Client: Here is a minibinder for a bacterial NIPSNAP domain-containing protein.

Target: MIIFQRTASIAPGKAGPALAFAHEIAKTFKAMTSLDLTVMMPVGGNPNRVAWRASYKDLAQMDEMTMKMMSDKNYMSQVASAADLFIPGSVNDEIWRTV

Starting design: SIESPELKEKYEKLADFIESNPDAYRLNKDDPERAKNDKEALYALLILSKIYAAMAKLYGEISDEDIERYEKLIEEASKELKKEQ

Here is the predicted structure of the unmutated complex.
């Protein structure tokens, strides 16, 4: 199984809108893929972060779902409207394989 | 490991592009090094590169010419990788 996780740092004063955006992205992802995208907040460490996590059968499924999301005008519009919610350059993406 | 000369060539061109534009593609700075030796890591890098190209295009962070070149490099490396699967 493949795990994707994105973490991003929230811009000053943007915690409410950033969390709302994170949930809107999770709703859009579920509607388009039938897969779950889990929204997470830190319990420890830097408090001004949010994370998203998805599970895929394999990299081929991840590739297919990623291409589907990025071809969707509504999803891309949601992402575009969020440009000011996060610290520039703070996105960190990781891809894991379960063993 | 990556043993195909054609795949290695396409990968190296993609990696050079990424390294020349680090601010536009900084999702995981370790991926190019791991991808040199691991087909799964290369596939993961290609998926991330597609995401990053779309984001750069969305925010206008690189020229239309550079985004087109990036997308072509991703496609070419992806095609060669599929031949080895």
């Amino acid at each position: 199984m493949i795990i994707f996780q994105r973490t991003a740092s929230i811009a000053p004063g943007k915690a409410g809108p950033a969390l709302a955006f994170a949930h809107e992205i999770a709703k859009t992802f579920k509607a388009m893929t039938s897969l779950d995208l889990t929204v997470m907040m830190p319990v420890g460490g830097n408090p001004n972060r949010v994370a998203w996590r998805a599970s895929y059968k394999d990299l081929a499924q991840m590739d297919e779902m990623t291409m589907k999301m990025m071809s969707d005008k509504n999803y891309m519009s949601q992402v575009a409207s969020a440009a000011d919610l996060f610290i520039p350059g703070s996105v960190n993406d990781e891809i894991w394989r379960t063993v | 490991s990556i043993e195909s000369p054609e795949l290695k060539e396409k990968y190296e061109k993609l990696a050079d592009f990424i390294e020349s534009n680090p601010d536009a593609y900084r999702l995981n700075k370790d991926d190019p090094e791991r991808a040199k030796n691991d087909k799964e890591a290369l596939y993961a890098l290609l998926i991330l590169s597609k995401i990053y190209a779309a984001m750069a295009k969305l925010y206008g962070e690189i020229s239309d010419e550079d985004i087109e070149r990036y997308e072509k490099l991703i496609e070419e490396a992806s095609k060669e990788l599929k031949k080895e699967q």

How does it sit?

Consultant: Its third helix lies across the target's helices and strands. Binder Ile47, Leu48, Ile51 and Leu58 cover a largely hydrophobic surface, including target Leu59, Met62, Met70, Val79 and Ile95. Binder Glu40 and Lys50 form salt bridges with target Arg97 and Asp63, respectively. All structures and binding effects here are computed predictions, not laboratory measurements.

Client: Following Met55→Glu, how does the binder compare with the starting design?

Consultant: It is predicted to bind better. Methionine on the third helix rests against target Val79, whereas glutamate pairs with target Arg6, so complementary charge probably helps. This candidate becomes the incumbent, the design that further mutations build on.

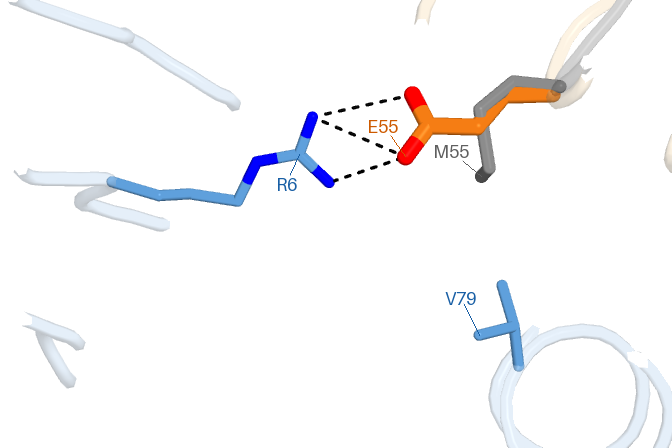
Met55→Glu, with the old side chain gray, the new one orange, and target Arg6 and Val79 blue. In every panel, a dashed line is a polar contact in that particular model; the text counts only contacts that most of the models share.

Client: Does Leu27→Phe/Pro32→Val/Ile51→Met improve affinity?

Consultant: Yes, predicted affinity improves, and all three carry forward. Mid-helix, Met51 keeps isoleucine's contact with target Thr66 and also reaches Phe4 and Met70. Binder positions 27 and 32 make no lasting contact before or after. Flexible methionine may fit better, but its contribution isn't isolated here.

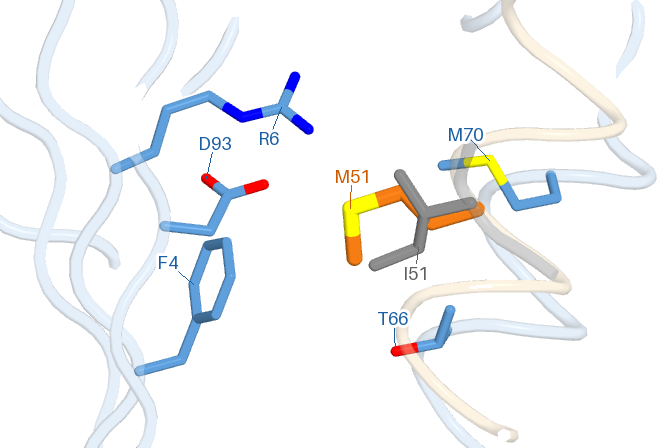
Ile51→Met beside target Phe4, Thr66 and Met70.

Client: Up, down or flat: how does Met51→Ile/Glu55→Met/Ile62→Met affect binding?

Consultant: Flat, as modelled, so the incumbent stays. Position 51 loses target Phe4, and position 55 trades its salt bridge for target Met76 and Val79. Loop position 62 remains off the interface. The new hydrophobic packing may offset the losses.

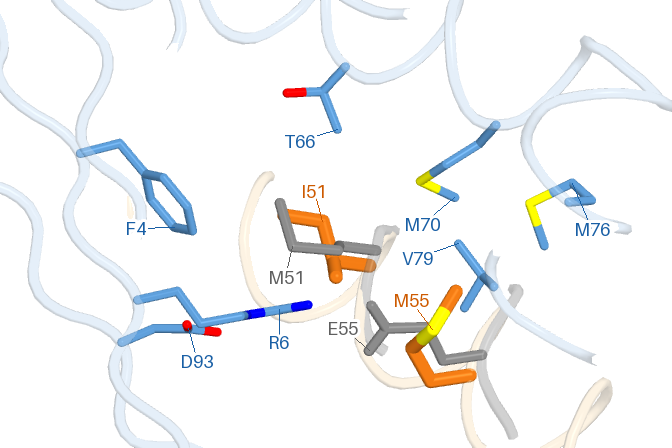
Met51→Ile/Glu55→Met with target Phe4, Arg6, Met76 and Val79.

Client: How does Arg26→Val/Ala44→Trp/Met51→Trp compare with the incumbent?

Consultant: It is predicted to bind far worse. Trp44 presses on target Leu59 and Ile95, which alanine only grazes, while Trp51 leaves target Phe4 and Thr66 for Tyr75, Met76 and Val79. Val26 removes a positive charge near target Arg6. Neighboring binder residues lose contacts, suggesting that the bulky rings displace the helix, though any of these mutations could contribute.

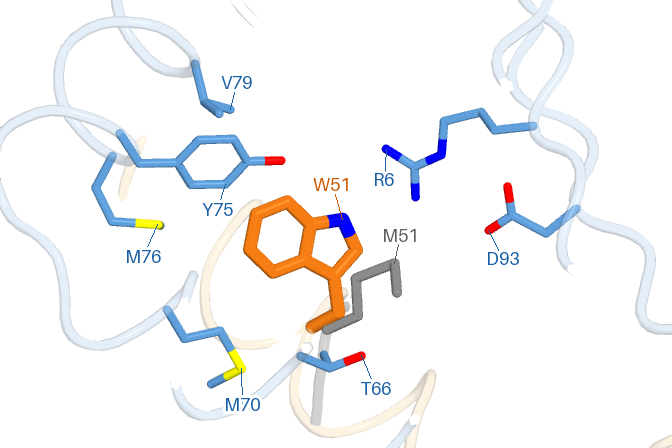
Met51→Trp among target Thr66, Met70, Tyr75, Met76 and Val79.

Client: Can you tell me whether Tyr59→Leu improves affinity?

Consultant: No, expected affinity is steady. At the helix's end, tyrosine hydrogen-bonds to the backbone of target Val79 and lies against Ala80 and Ala83. Leucine merely brushes those alanines, so the ring's contacts seem dispensable.

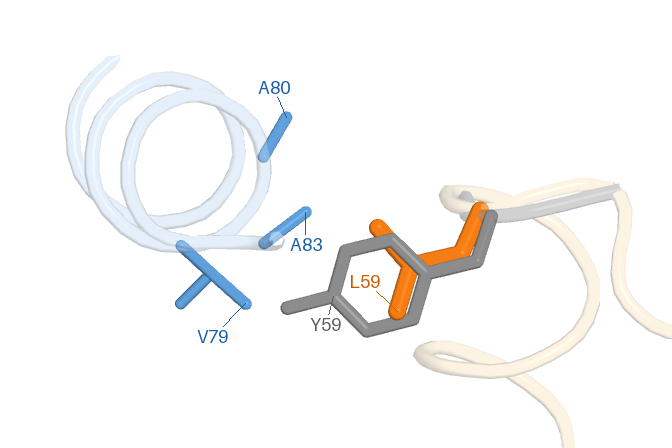
Tyr59→Leu near target Val79, Ala80 and Ala83.

Client: Is binding up, down or flat with Glu40→Asp/Tyr43→His/Tyr59→Phe?

Consultant: Up, in the prediction, making this candidate the incumbent. Asp40 keeps the bridge to target Arg97 and adds contact with target Leu59. His43 retains the hydrogen bond to target Asp63 but leaves Ala60, and Phe59 keeps tyrosine's packing without its hydrogen bond. Binder Arg26 also gains a bridge to target Asp93. Shorter side chains may seat the helix better, but no single mutation earns the credit.

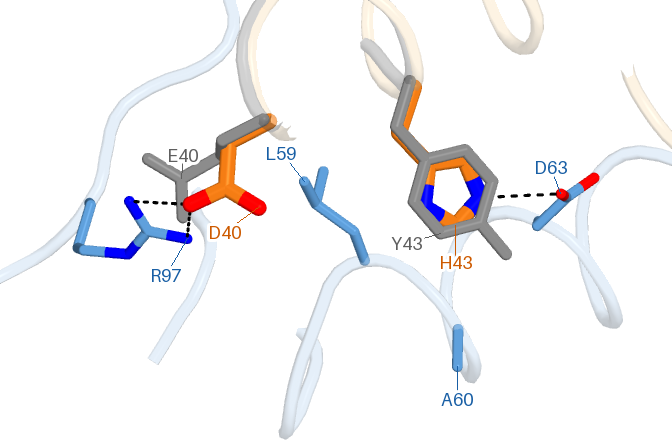
Glu40→Asp/Tyr43→His with target Leu59, Ala60, Asp63 and Arg97.

Client: Following Glu71→Gln, how does binding compare?

Consultant: It is predicted to be comparable. This fourth-helix position has no stable target contact either way, which probably makes its charge unimportant.

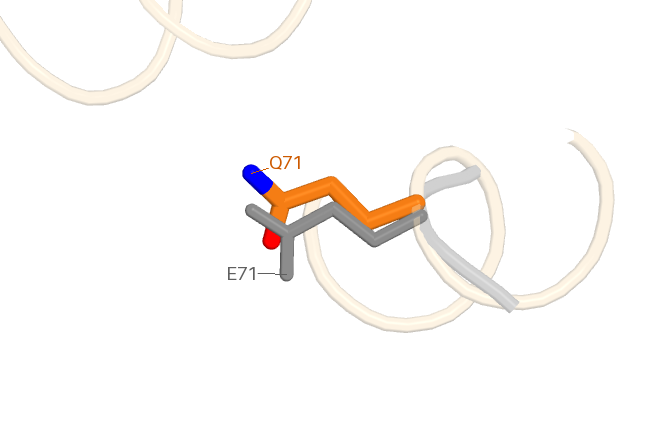
Glu71→Gln, with no target residue close enough to draw.

Client: Does Ala44→Asp raise affinity?

Consultant: No, predicted affinity drops sharply. Alanine lightly touches target Leu59 and Ile95, while the aspartate candidate cannot be placed reliably, so its contacts are unknown. Burying a charge beside those hydrophobic residues is a plausible cost.

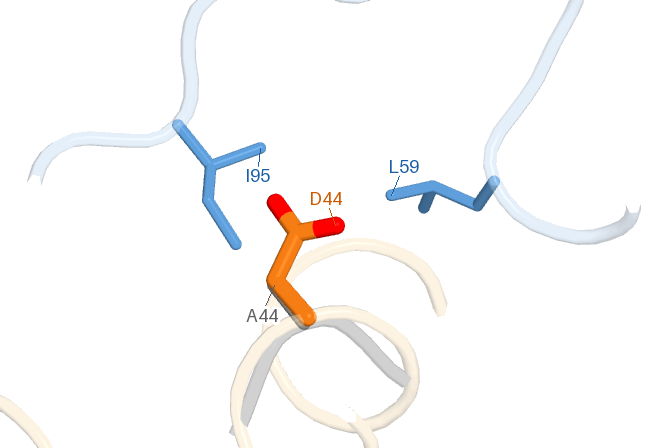
Ala44→Asp laid onto the earlier design's pose, beside target Leu59 and Ile95.

Client: Up, down or flat for Leu46→Ile/Glu61→Arg/Ile62→Met?

Consultant: Computed binding is flat. Neither helix position 46 nor the two loop positions engage the target, before or after. Elsewhere, binder Asp40 adds packing against target Arg97, and binder Arg26 loses its bridge.

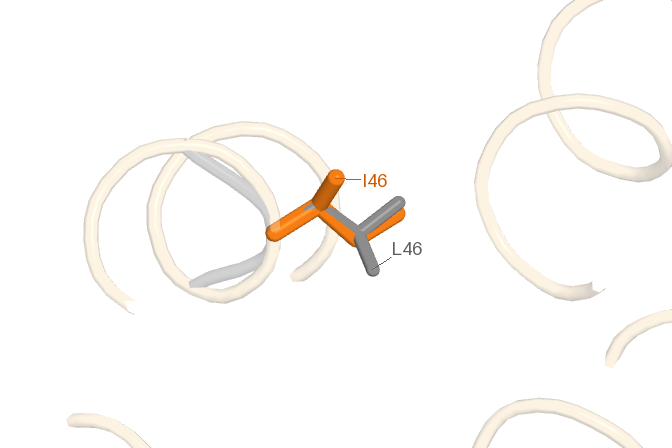
Leu46→Ile, with no target residue within drawing range.

Client: How does Arg26→Thr fare against the incumbent?

Consultant: It is expected to bind far worse. From a loop, arginine touches target Val91 and pairs with Asp93, despite the like charge of target Arg6 nearby. Threonine holds none of these contacts, and new packing between binder Ala44 and target Ile95 doesn't compensate. Reach and packing probably matter, since the previous candidate loses the bridge without penalty.

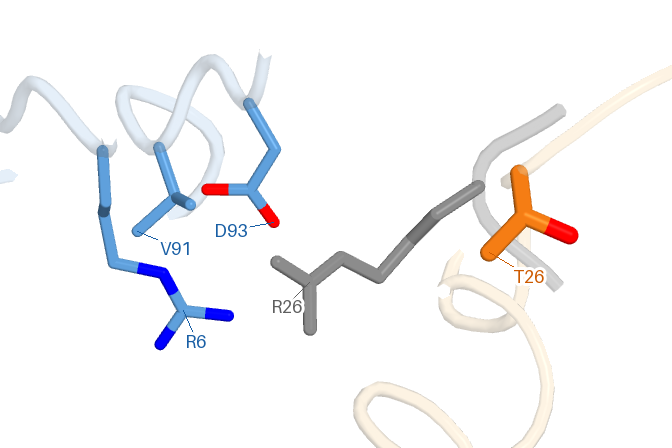
Arg26→Thr near target Arg6, Val91 and Asp93.

Client: Is affinity improved by Asp38→Ser?

Consultant: No, modelled affinity holds steady. Neither loop residue has a lasting target contact. Binder Arg26 again loses its bridge at no evident cost.

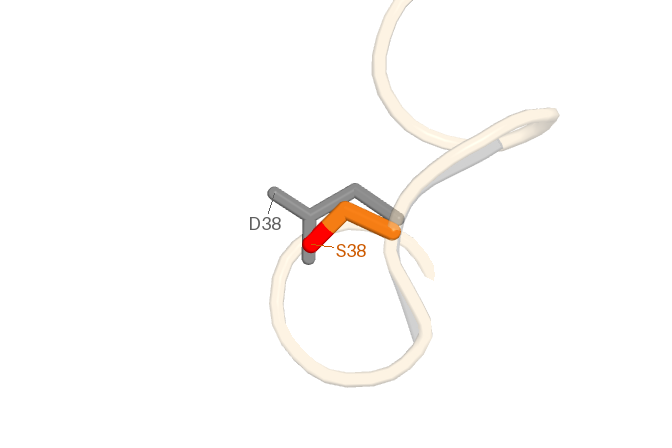
Asp38→Ser, with no target residue near enough to show.

Client: Does Asp40→Asn send binding up or down, or leave it flat?

Consultant: Flat, by prediction. Neutral asparagine gives up the bridge to target Arg97 but still leans on target Leu59, suggesting that this charge pair is optional.

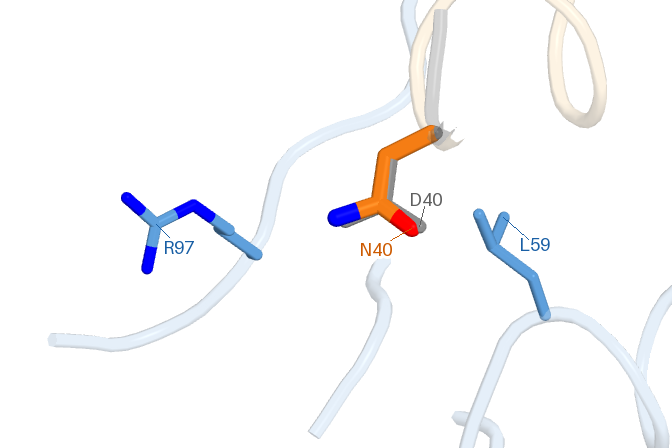
Asp40→Asn beside target Leu59 and Arg97.

Client: Following His43→Phe/Ala44→Gln/Tyr52→Gly, how does the binder compare?

Consultant: Its predicted binding is much worse. Phe43 still packs but cannot hydrogen-bond to target Asp63, and Gln44, like alanine, only skims target Leu59 and Ile95. Gly52 loses tyrosine's packing and hydrogen bond with target Asp93, and may loosen the helix. These effects can't be separated.

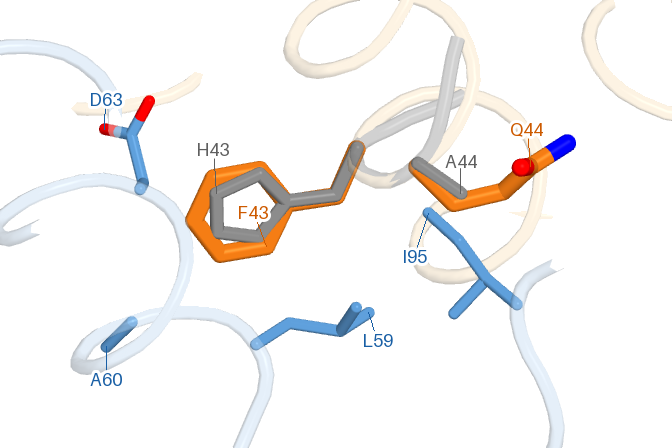
His43→Phe/Ala44→Gln with target Leu59, Ala60, Asp63 and Ile95.

Client: Does Tyr52→Ile/Glu55→Asp/Leu58→Pro improve affinity?

Consultant: No, computed affinity falls steeply. Asp55 preserves the bridge to target Arg6, but Ile52 loses target Asp93, and Pro58 abandons leucine's patch of target Met76, Val79 and Ala80. Proline may also distort the helix, consistent with binder Met51 and Phe59 losing contacts.

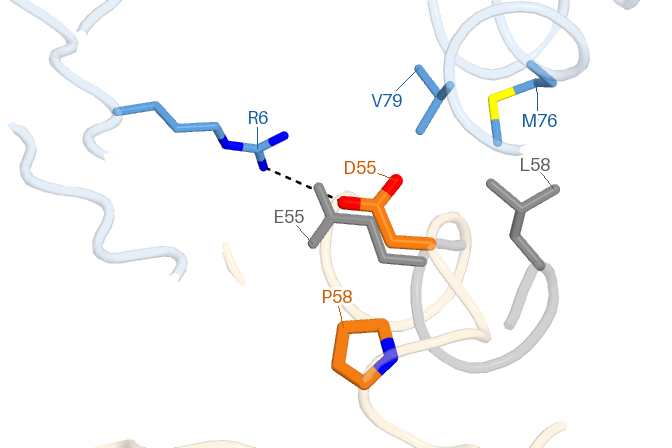
Glu55→Asp/Leu58→Pro near target Arg6, Met76 and Val79, with the old binder laid onto the new pose.

Client: Up, down or flat for Met51→Ile alone?

Consultant: Predicted binding is flat. Isoleucine keeps target Thr66 and Met70 while losing Phe4. Either side chain appears adequate, which cautions against crediting methionine alone for the earlier gain.

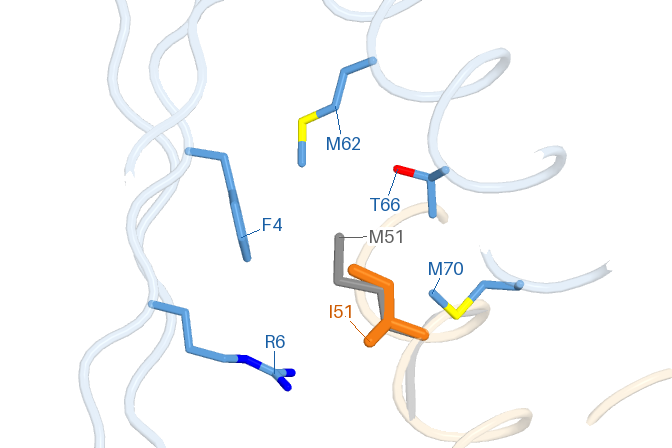
Met51→Ile among target Phe4, Thr66 and Met70.

Client: How does Phe59→Tyr compare with the incumbent?

Consultant: It binds comparably, as modelled. The hydroxyl restores the hydrogen bond to target Val79's backbone, while packing narrows to Ala83. As with leucine, this position seems tolerant.

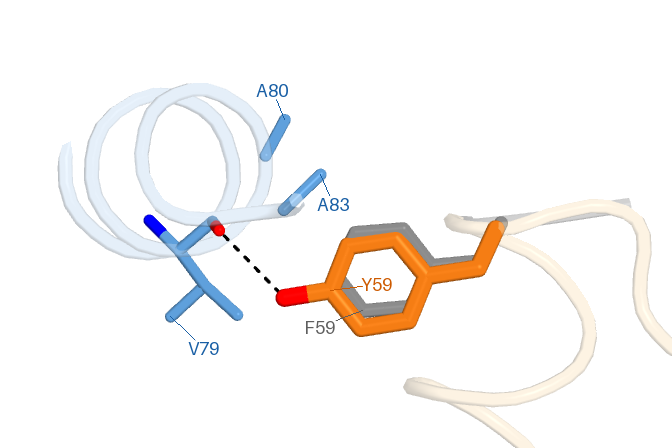
Phe59→Tyr beside target Val79, Ala80 and Ala83.

Client: Can you tell me whether Ala44→Leu/Met51→Phe/Tyr52→Met raises affinity?

Consultant: No, expected affinity drops greatly. Leu44 settles against target Ile95, but Phe51 retains only target Met70, and Met52 loses target Asp93. Crowding or the missing tyrosine could be responsible. Every candidate lacking Tyr52 fares badly, though each carries other mutations.

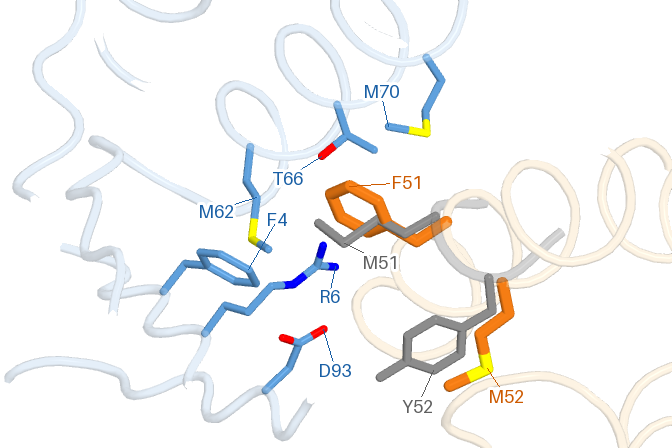
Met51→Phe/Tyr52→Met with target Phe4, Thr66, Met70 and Asp93.

Client: Is Asn28→Phe/His43→Tyr/Met51→Ile up, down or flat?

Consultant: Flat, in the prediction. Loop position 28 stays out of contact, Tyr43 keeps the bond to target Asp63 and adds Ala60, and Ile51 here matches methionine's contacts. Binder Arg26 and Tyr52 lose their polar links to target Asp93, perhaps offset by binder Phe27 and Leu48 reaching target Val91 and Phe4, respectively.

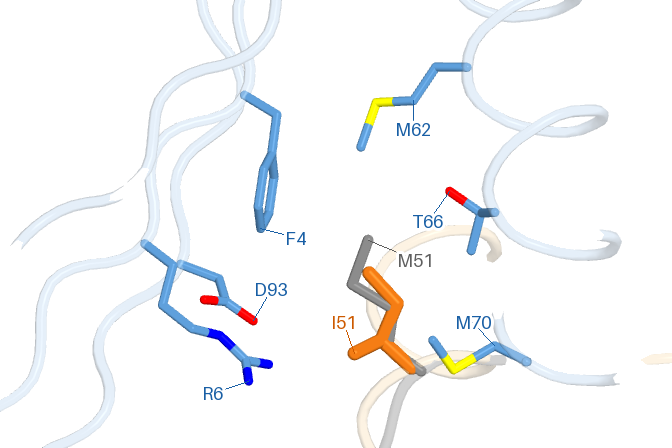
Met51→Ile near target Phe4, Thr66, Met70 and Asp93.

Client: Following Ser20→Lys/Glu55→Leu/Ile67→Leu, how does binding compare?

Consultant: It is predicted to be worse. Binder positions 20 and 67, on other helices, remain off the interface. Leu55 exchanges the bridge to target Arg6 for contact with Val91. Binder Arg26 swaps its bridge for a hydrogen bond to that valine's backbone, and Met51 loses target Met70. Since methionine at 55 is tolerated in another combination, leucine may simply compensate less well for the missing charge.

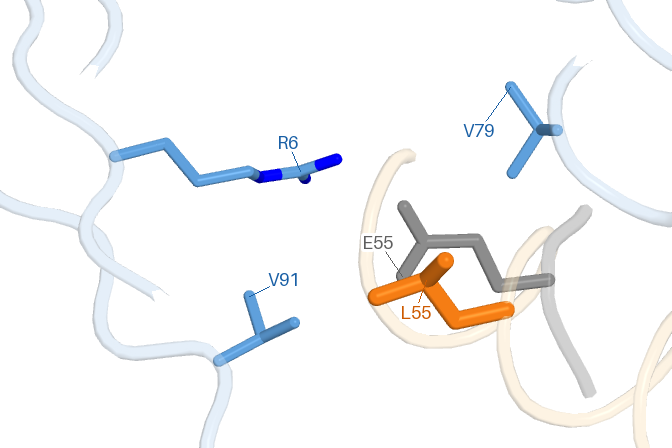
Glu55→Leu beside target Arg6, Val79 and Val91.

Client: Which design comes out best overall?

Consultant: The incumbent, carrying Leu27→Phe/Pro32→Val/Glu40→Asp/Tyr43→His/Ile51→Met/Met55→Glu/Tyr59→Phe. It is predicted to bind far better than the start, with a confidently modelled interface.

Its sequence: SIESPELKEKYEKLADFIESNPDAYRFNKDDVERAKNDKDALHALLILSKMYAAEAKLFGEISDEDIERYEKLIEEASKELKKEQ

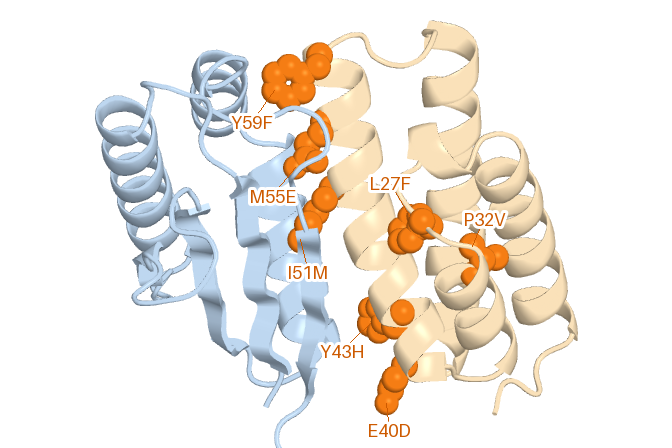
The final complex, with the target pale blue, the binder pale orange, and side chains that differ from the start as orange spheres.

Client: What does this target want from a binder?

Consultant: The predictions favor a helix with a hydrophobic face and polar partners alongside. Binder Ile47, Leu48, Ala54 and Leu58 supply packing, though none is varied alone, and methionine or isoleucine suits position 51. Around them, the preferences are a long arginine at 26 reaching target Val91 and Asp93, glutamate at 55 facing target Arg6, and probably tyrosine at 52. Histidine or tyrosine at 43 joins Lys50 in engaging target Asp63. Binder positions 40 and 59 are more forgiving.

They also favor keeping alanine at 44. The clearest things to avoid are aspartate there and threonine at 26. On evidence from combined mutations only, they disfavor bulk at 44, aromatic rings at 51, and glycine or proline within the binding helix.